Scientist: The binder covers a surface of loops, short helical stretches and a little strand on a phosphoribosyltransferase from Hyphomicrobiales.

The target sequence is: MADEQKLTRVDESCIGDHTTLNAGDECYFWREYTSGRDYRFGPGNDLISNLKKKPSKSSSGELRHKNRVITECSAFFSRAINPNWLNEATLVPIPPSKARNHPDFDDRVTRICRGIRPHPPLDVRELVVQTESLAAAHEAGCGPRPTVEDLLRVYQIDEAVAAPCPSKIAIFDDVLTAGVHYRAMQTILQRRFPAIKIVGFFVARRIFPNPFEAIDD

The starting minibinder, 92 residues long, is: MSNLVKLLNKFGSLSFAPREKGDKIAYGYEVRERFVKTFQQLESPKVKVKVYKLLGTEYFLAVIRVSKEYAKSEEFQKKLDEVYEKNKELAQ

The two are predicted to dock like this:
Amino acid sequence: MADEQKLTRVDESCIGDHTTLNAGDECYFWREYTSGRDYRFGPGNDLISNLKKKPSKSSSGELRHKNRVITECSAFFSRAINPNWLNEATLVPIPPSKARNHPDFDDRVTRICRGIRPHPPLDVRELVVQTESLAAAHEAGCGPRPTVEDLLRVYQIDEAVAAPCPSKIAIFDDVLTAGVHYRAMQTILQRRFPAIKIVGFFVARRIFPNPFEAIDD
Amino acid sequence: MSNLVKLLNKFGSLSFAPREKGDKIAYGYEVRERFVKTFQQLESPKVKVKVYKLLGTEYFLAVIRVSKEYAKSEEFQKKLDEVYEKNKELAQ
Repeated sequence: MADEQKLTRVDESCIGDHTTLNAGDECYFWREYTSGRDYRFGPGNDLISNLKKKPSKSSSGELRHKNRVITECSAFFSRAINPNWLNEATLVPIPPSKARNHPDFDDRVTRICRGIRPHPPLDVRELVVQTESLAAAHEAGCGPRPTVEDLLRVYQIDEAVAAPCPSKIAIFDDVLTAGVHYRAMQTILQRRFPAIKIVGFFVARRIFPNPFEAIDD
Repeated sequence: MSNLVKLLNKFGSLSFAPREKGDKIAYGYEVRERFVKTFQQLESPKVKVKVYKLLGTEYFLAVIRVSKEYAKSEEFQKKLDEVYEKNKELAQ
């Protein structure tokens, strides 16, 4: 496993869990989150469990743990990414899926980005916004999980923060699953900024147990 | 096998790149409960289907195992089409 203080690049050994990605994509992760296991399974599961605590359904103690983990993620990215590279990049968080006034509004990824150092603060922009509920768009004929096409129907560039033109973009998200959100983000941003370099950073990637062992049981 | 992925993405989401072991290939699909029976309709002497609840989520993992040769066959394509036709209203 990679050094706990270093990012690991998604490569051929692991890209099979991330079906929307290909060899040309430059995506990096910190932890691994095992699907179907709870917080006790390991550090990645513990970290993601705390990070995803819903504001309307969590105690004050649970939200303190969420806040601690947000700080830990920011501190990790501050150490793991070259400061000169960070100073040249525009950091673009995945948009919250809920509107700001929704009780489950959750800007955790923006908060991670804004906590990353060096000083002065980095160029963090909420360049991509979600214009309607993902659940509504999903139920409009999209199957059990959103597709890249579903997200592209609800994602827009916020032109109010598009200037100055980025020189390169770092997309941030908490968990790289199949990679649908990354693909949608990368697609809309590349469309808007055709020549720009885009890189993805994730707190964790999702993995699955061996499917041949599951059947044999 | 692109047809399997295209067809079943109406009822589930491919969870990982198909995995191979010997002459077998395995597909994993994340599905909501309402679509579990759709995936179970693929079960046959040549197609093994196992479904697991994914703890902490609203999803199930449907694992489909077939021989590599059967996966390419016209018989399997016909089976996929039949399951699609039986279930297409659920995806509406």

How do they meet?

Colleague: None of these binders has been made or assayed, so every structure and outcome is computed. The binder lies against the target's nonpolar Phe208, Pro211, Phe212 and Ile215, and forms salt bridges with its Asp17, Arg145, Arg206 and Asp216. Each candidate mutates the binder and is compared with the template, the best design so far.

Scientist: Take Arg19Trp. This first-strand arginine pairs with target Asp17 and rests on Pro211.

Colleague: Predicted affinity is about the same, and the template stays. Tryptophan gives up the salt bridge but meets target Asn210, Pro211 and Phe212, while binder Lys24 and Lys50 gain contacts. The added packing may offset the lost charge pair.

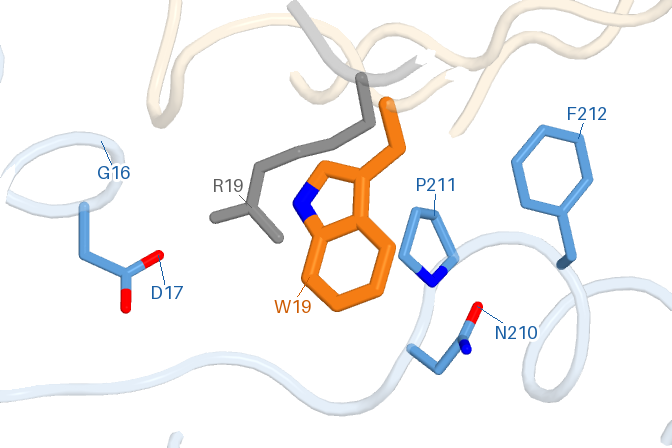
Arg19Trp near target Asp17, Pro211 and Phe212, with the old side chain gray, the new one orange and target residues blue. Only one of the repeated predictions is pictured each time, with dashes for its possible hydrogen bonds; the text counts only contacts that most of the models share.

Scientist: What about Leu55Thr+Tyr59Lys? The loop leucine grazes target Gly36, and the fourth-strand tyrosine lies against Arg145.

Colleague: The score hardly separates it from the template, so neither mutation is kept. Threonine still grazes Gly36, lysine only brushes Arg145, and binder Glu30 loses its packing against that arginine. Some loosening there seems tolerable.

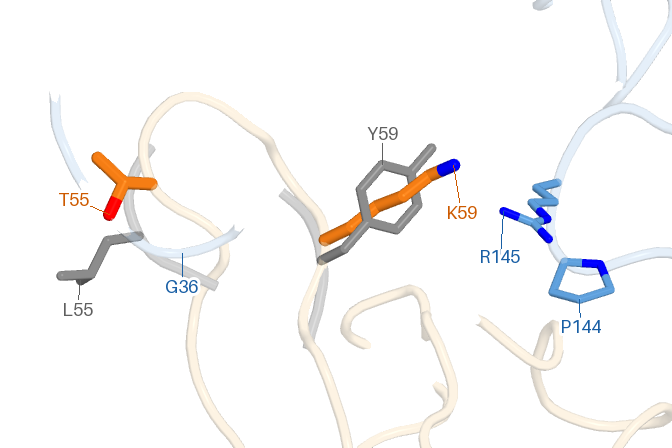
Leu55Thr+Tyr59Lys with target Gly36, Pro144 and Arg145.

Scientist: Ser15Trp replaces a loop serine that sits against target Phe208. What happens?

Colleague: It is expected to hurt and is dropped. The binder has no reliably predicted placement, so new contacts are unknown. The large ring may not fit where serine does.

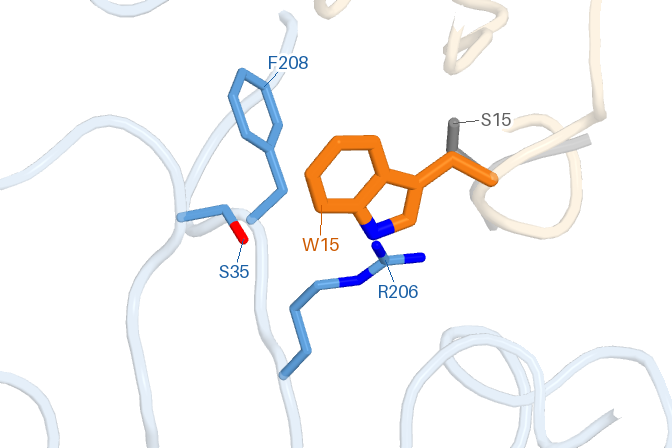
Ser15Trp with target Ser35, Arg206 and Phe208.

Scientist: And Arg65Phe, on the fourth strand? The arginine touches target Phe212 and Ile215 and pairs with Asp216.

Colleague: Predicted affinity rises, and this candidate becomes the template. The ring settles against target Pro211 and Phe212, and binder Lys24 also reaches Phe212. The salt bridge goes, as does a hydrogen bond from binder Tyr52 to the target's Ile215 backbone. An aromatic face probably suits this nonpolar patch well enough to outweigh both losses.

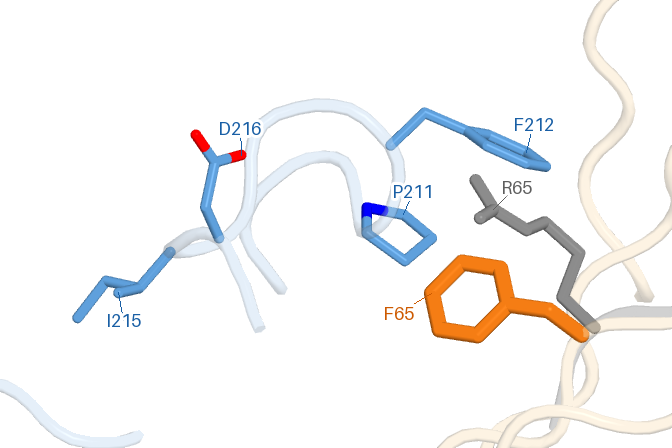
Arg65Phe with target Pro211, Phe212, Ile215 and Asp216.

Scientist: How does Arg19Asn+Tyr59Asp fare? It replaces the arginine on target Asp17 and Pro211, and the tyrosine on Arg145.

Colleague: It is far inferior by the score and is discarded, with no dependable model of the complex. Both positions have accepted other long side chains, so perhaps two short polar ones leave too little packing. Their separate effects are unknown.

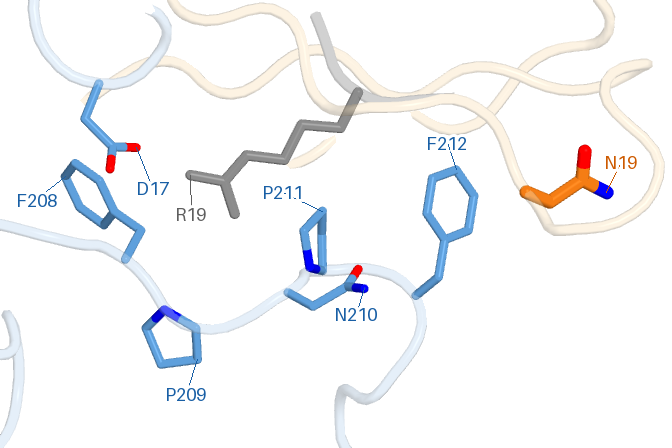
Arg19Asn, with the variant laid onto the earlier design's pose, near target Asp17, Pro211 and Phe212.

Scientist: Consider Ala17Leu+Phe65Asp. The loop alanine touches target Gly16, their backbones hydrogen-bonded, and the phenylalanine covers Pro211 and Phe212.

Colleague: Predicted affinity falls sharply, so the template holds. The binding arrangement is too uncertain to describe. Pressing a carboxylate against nonpolar rings is usually costly, which makes aspartate a plausible cause, though leucine may contribute.

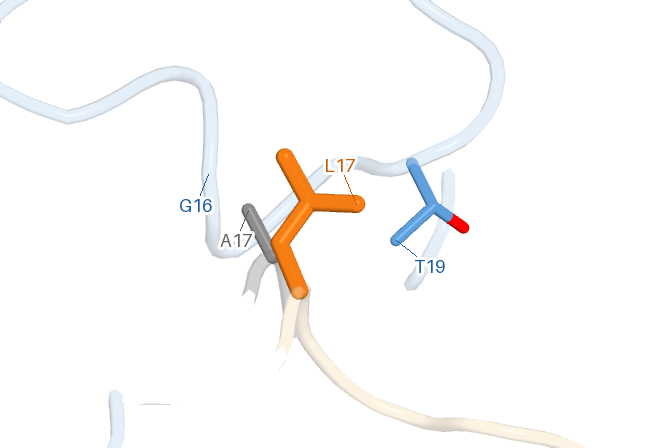
Ala17Leu beside target Gly16 and Thr19.

Scientist: In Ser15Met+Arg32Ser, the serine on target Phe208 changes along with a loop arginine that touches target Gly141 and hydrogen-bonds to the His138 and Gly143 backbones. What follows?

Colleague: The pair is expected to hurt and is left behind. Methionine still meets Phe208, while the new serine bonds to the Gly141 backbone and touches target Cys142. Binder Ser13 loses its hydrogen bond and packing with target Arg145. Methionine might displace its loop, but this candidate cannot separate the mutations.

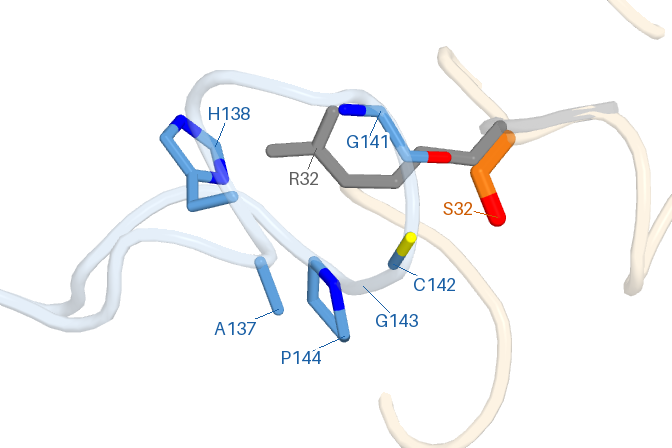
Arg32Ser with target His138, Gly141, Cys142 and Gly143.

Scientist: What of Lys10Ile+Lys48Arg? Binder Lys10, in the first helix, skims target Pro144, and Lys48, on the third strand, pairs with target Asp217.

Colleague: Predicted affinity holds steady, and neither is adopted. Isoleucine remains at the fringe of Pro144. Arginine lacks the salt bridge and only brushes target Ile215 and Asp216, suggesting that this bridge is dispensable.

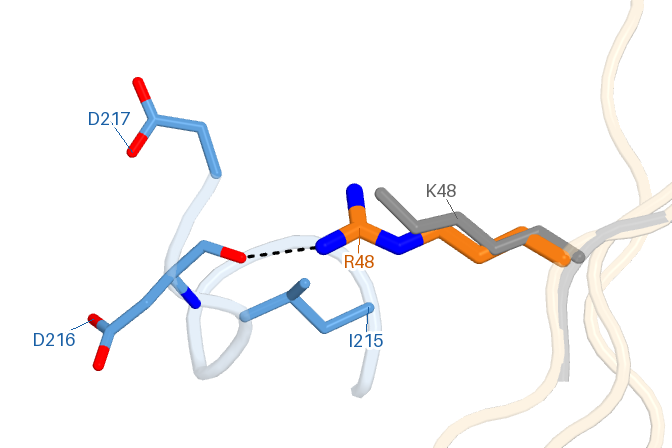
Lys48Arg near target Ile215, Asp216 and Asp217.

Scientist: Ala17Gln+Tyr52Met changes the alanine on target Gly16 and a third-strand tyrosine on target Ala214. How does it compare?

Colleague: It is about level by the score, leaving the template in place. Glutamine keeps the backbone bond and packing with Gly16 and adds target Thr19. Methionine leaves Ala214 for faint contact with target Ser35 and Gly36. A bond between backbones needs no particular side chain, which may explain why glutamine is accommodated.

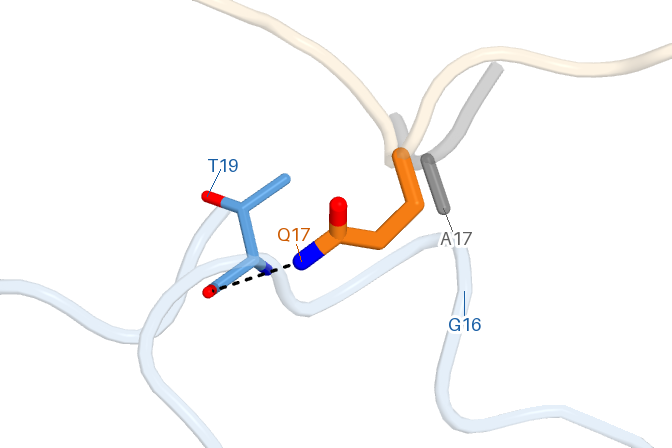
Ala17Gln beside target Gly16 and Thr19.

Scientist: And Arg32Ser alone, removing the arginine that bonds to target His138 and Gly143?

Colleague: It is expected to make little difference and isn't kept. Serine lies against target Gly141 and Cys142 without those bonds, and binder Ser13 again loses packing with target Arg145. That points to methionine as the likely liability in Ser15Met+Arg32Ser.

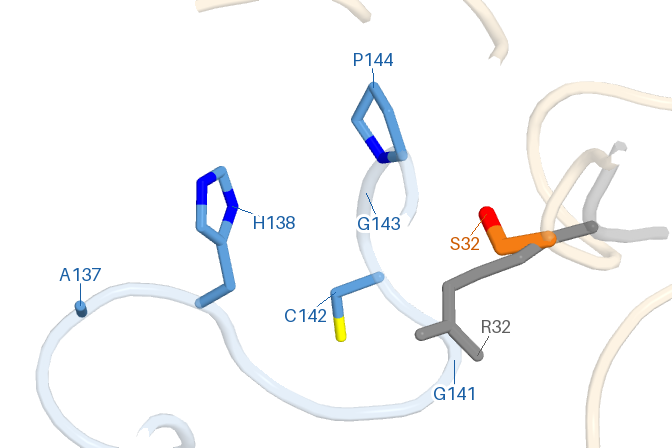
Arg32Ser alongside target His138, Gly141, Cys142 and Gly143.

Scientist: What does Lys48Tyr do to the lysine paired with target Asp217?

Colleague: Predicted affinity falls, so lysine stays. Tyrosine finds no lasting contact with the target. Arginine also loses the bridge, without penalty, so what matters may be a positive charge near the target's acidic tail.

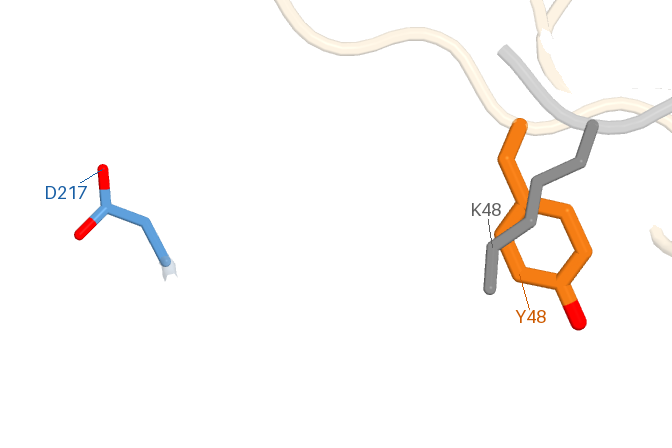
Lys48Tyr with target Asp217.

Scientist: Leu54Ala shortens a loop leucine in light contact with target Ser35 and Gly36. What is the result?

Colleague: This candidate is inferior by the score and is set aside. Alanine makes no persistent contact, although binder Leu55 gains a backbone hydrogen bond to target Tyr33 and packing with Asp38. The contacts don't readily explain the decline; the leucine may help shape its loop.

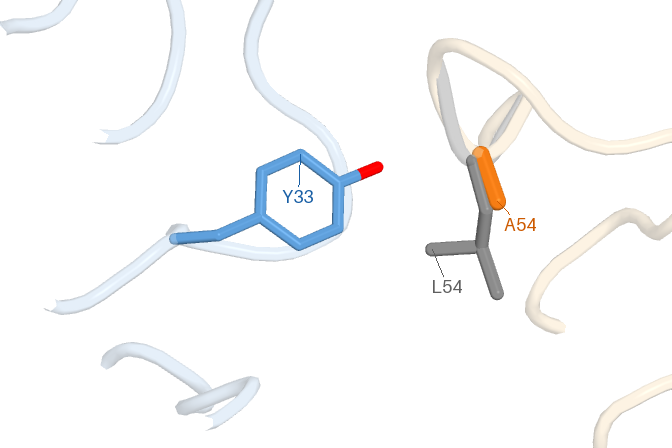
Leu54Ala near target Tyr33, with the old binder laid onto the new pose.

Scientist: Then Ala26Val+Leu54Ser? That changes the same leucine and a second-strand alanine on target Pro211 and Phe212.

Colleague: Together they are expected to hurt, and the template is unchanged. Valine keeps both partners, but binder Lys24 and Phe65 lose Phe212. Serine skims target Tyr33 and Ser35, while binder Leu55 gains target Tyr33, Asp38 and Tyr39. Valine may crowd its neighbors, though losing Leu54 could be enough by itself.

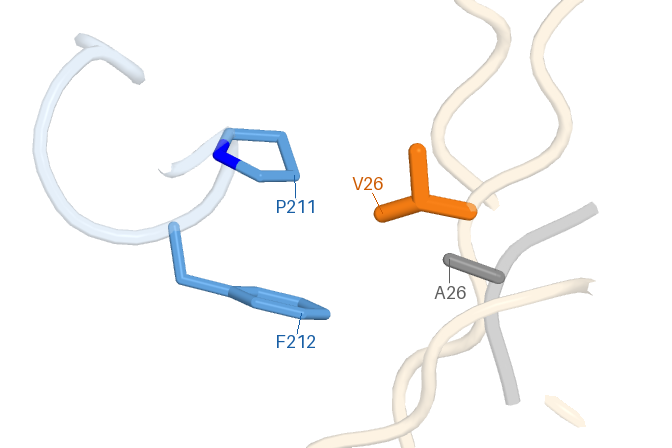
Ala26Val against target Pro211 and Phe212.

Scientist: How about Leu55Phe, where the leucine just reaches target Gly36?

Colleague: There is no clear change in predicted affinity, and leucine remains. The ring also just reaches Gly36, so its extra surface apparently goes unused.

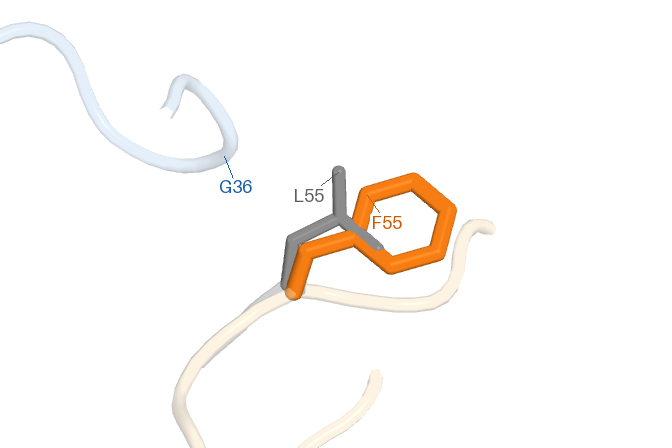
Leu55Phe near target Gly36.

Scientist: Phe16Trp+Tyr52Glu replaces a loop phenylalanine on target Phe208 and Pro211, and the tyrosine on Ala214. Where does it rank?

Colleague: It is superior by the score and becomes the template. Tryptophan keeps both partners, and glutamate forms a salt bridge with target Arg37. Binder Leu54 now meets Phe208, and binder Leu55 meets Arg37. The broader ring, the new charge pair or both could be responsible.

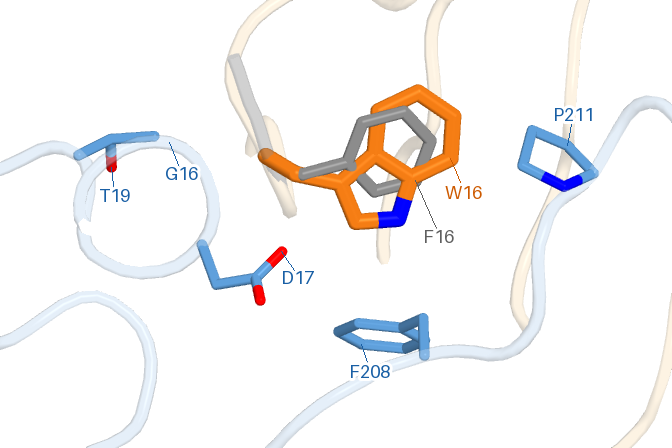
Phe16Trp with target Gly16, Asp17, Phe208 and Pro211.

Scientist: What about Tyr59Trp+Phe65Trp? The tyrosine rests on target Arg145, and the phenylalanine now spans Pro211, Phe212 and Ile215.

Colleague: The expected effect is roughly neutral, so neither carries forward. Both tryptophans keep those partners. Elsewhere, binder Arg32 gains contacts with target Gly141 and Cys142, while binder Arg19, Leu54 and Leu55 lose or exchange some. The smaller rings may already cover the available surface.

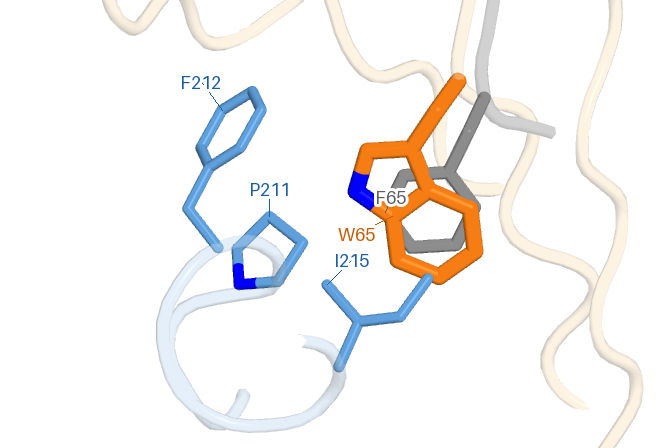
Phe65Trp against target Pro211, Phe212 and Ile215.

Scientist: Ser15Ala+Lys50Leu changes the serine on target Phe208 and a third-strand lysine hydrogen-bonded to the target's Ala214 backbone. How does that go?

Colleague: The pair is expected to help, and both enter the template. Alanine stays against Phe208, leucine packs against Ala214 in place of the hydrogen bond, and binder Lys24 loses target Phe212. Both mutations match nonpolar side chains to nonpolar partners, a plausible benefit that can't be assigned to either alone.

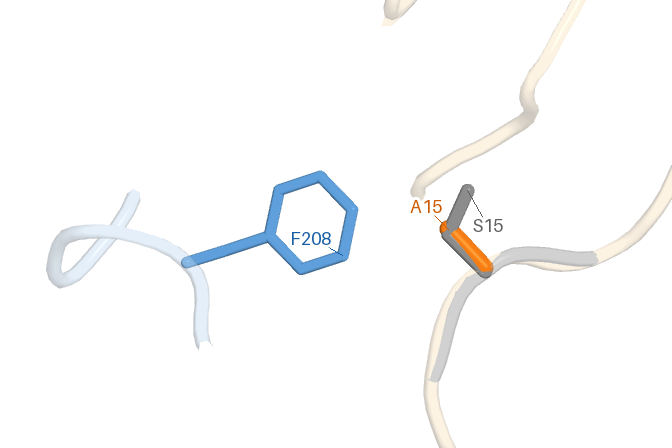
Ser15Ala beside target Phe208.

Scientist: And Asn9Asp+Leu61Asp? The first-helix asparagine grazes target Pro144, and the fourth-strand leucine lies against Phe208.

Colleague: Predicted affinity falls, and the template stands. Binder Asp9 still grazes Pro144, but Asp61 holds no stable contact. Binder Leu54 also loses target Phe208, and Leu55 loses target Asp38. Swapping nonpolar cover on Phe208 for a charge is the likelier cause, although it isn't isolated.

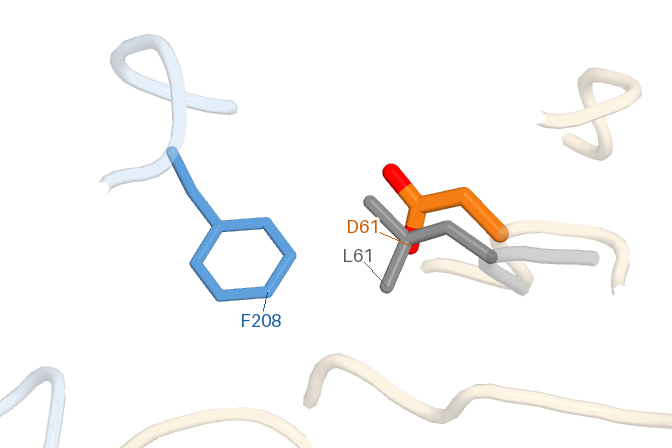
Leu61Asp near target Phe208.

Scientist: Which design comes out best overall?

Colleague: The one carrying Ser15Ala+Phe16Trp+Lys50Leu+Tyr52Glu+Arg65Phe. It is far superior to the start by the score, and its interface is predicted with confidence.

Its sequence is: MSNLVKLLNKFGSLAWAPREKGDKIAYGYEVRERFVKTFQQLESPKVKVLVEKLLGTEYFLAVIFVSKEYAKSEEFQKKLDEVYEKNKELAQ

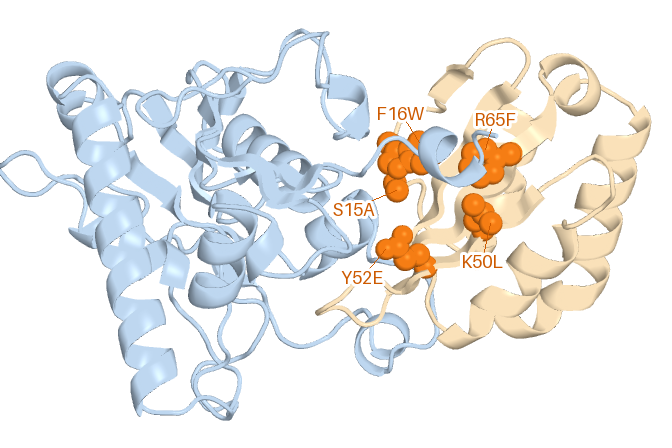
The whole final complex, with the target pale blue, the binder pale orange and side chains that differ from the start as orange spheres.

Scientist: So what does this target want from a binder?

Colleague: The predictions favor nonpolar cover over the target's stretch from Phe208 to Ile215. Binder Ala15, Trp16, Leu54 and Leu61 surround target Phe208, and binder Leu50 meets target Ala214. An aromatic ring at binder position 65 spans target Pro211, Phe212 and Ile215, and phenylalanine appears sufficient. Position 15 seems to need a small side chain.

Around that core, the favored model pairs opposite charges: binder Glu52 with target Arg37, binder Glu30 with target Arg145 and Arg206, binder Arg19 with target Asp17, and binder Lys21 with target Asp216. Their individual worth is less certain, since Glu52 arrives with another mutation, Arg19 can give way to tryptophan, and Glu30 and Lys21 are never varied. A positive side chain is preferred at binder position 48, and position 17 supplies a backbone bond to target Gly16.

The predictions argue against bulk at binder position 15, shortening Leu54 and tyrosine at 48. On the weaker evidence of paired mutations, they also disfavor short polar residues at both 19 and 59, and aspartate at 61 or 65, where the target presents its nonpolar rings.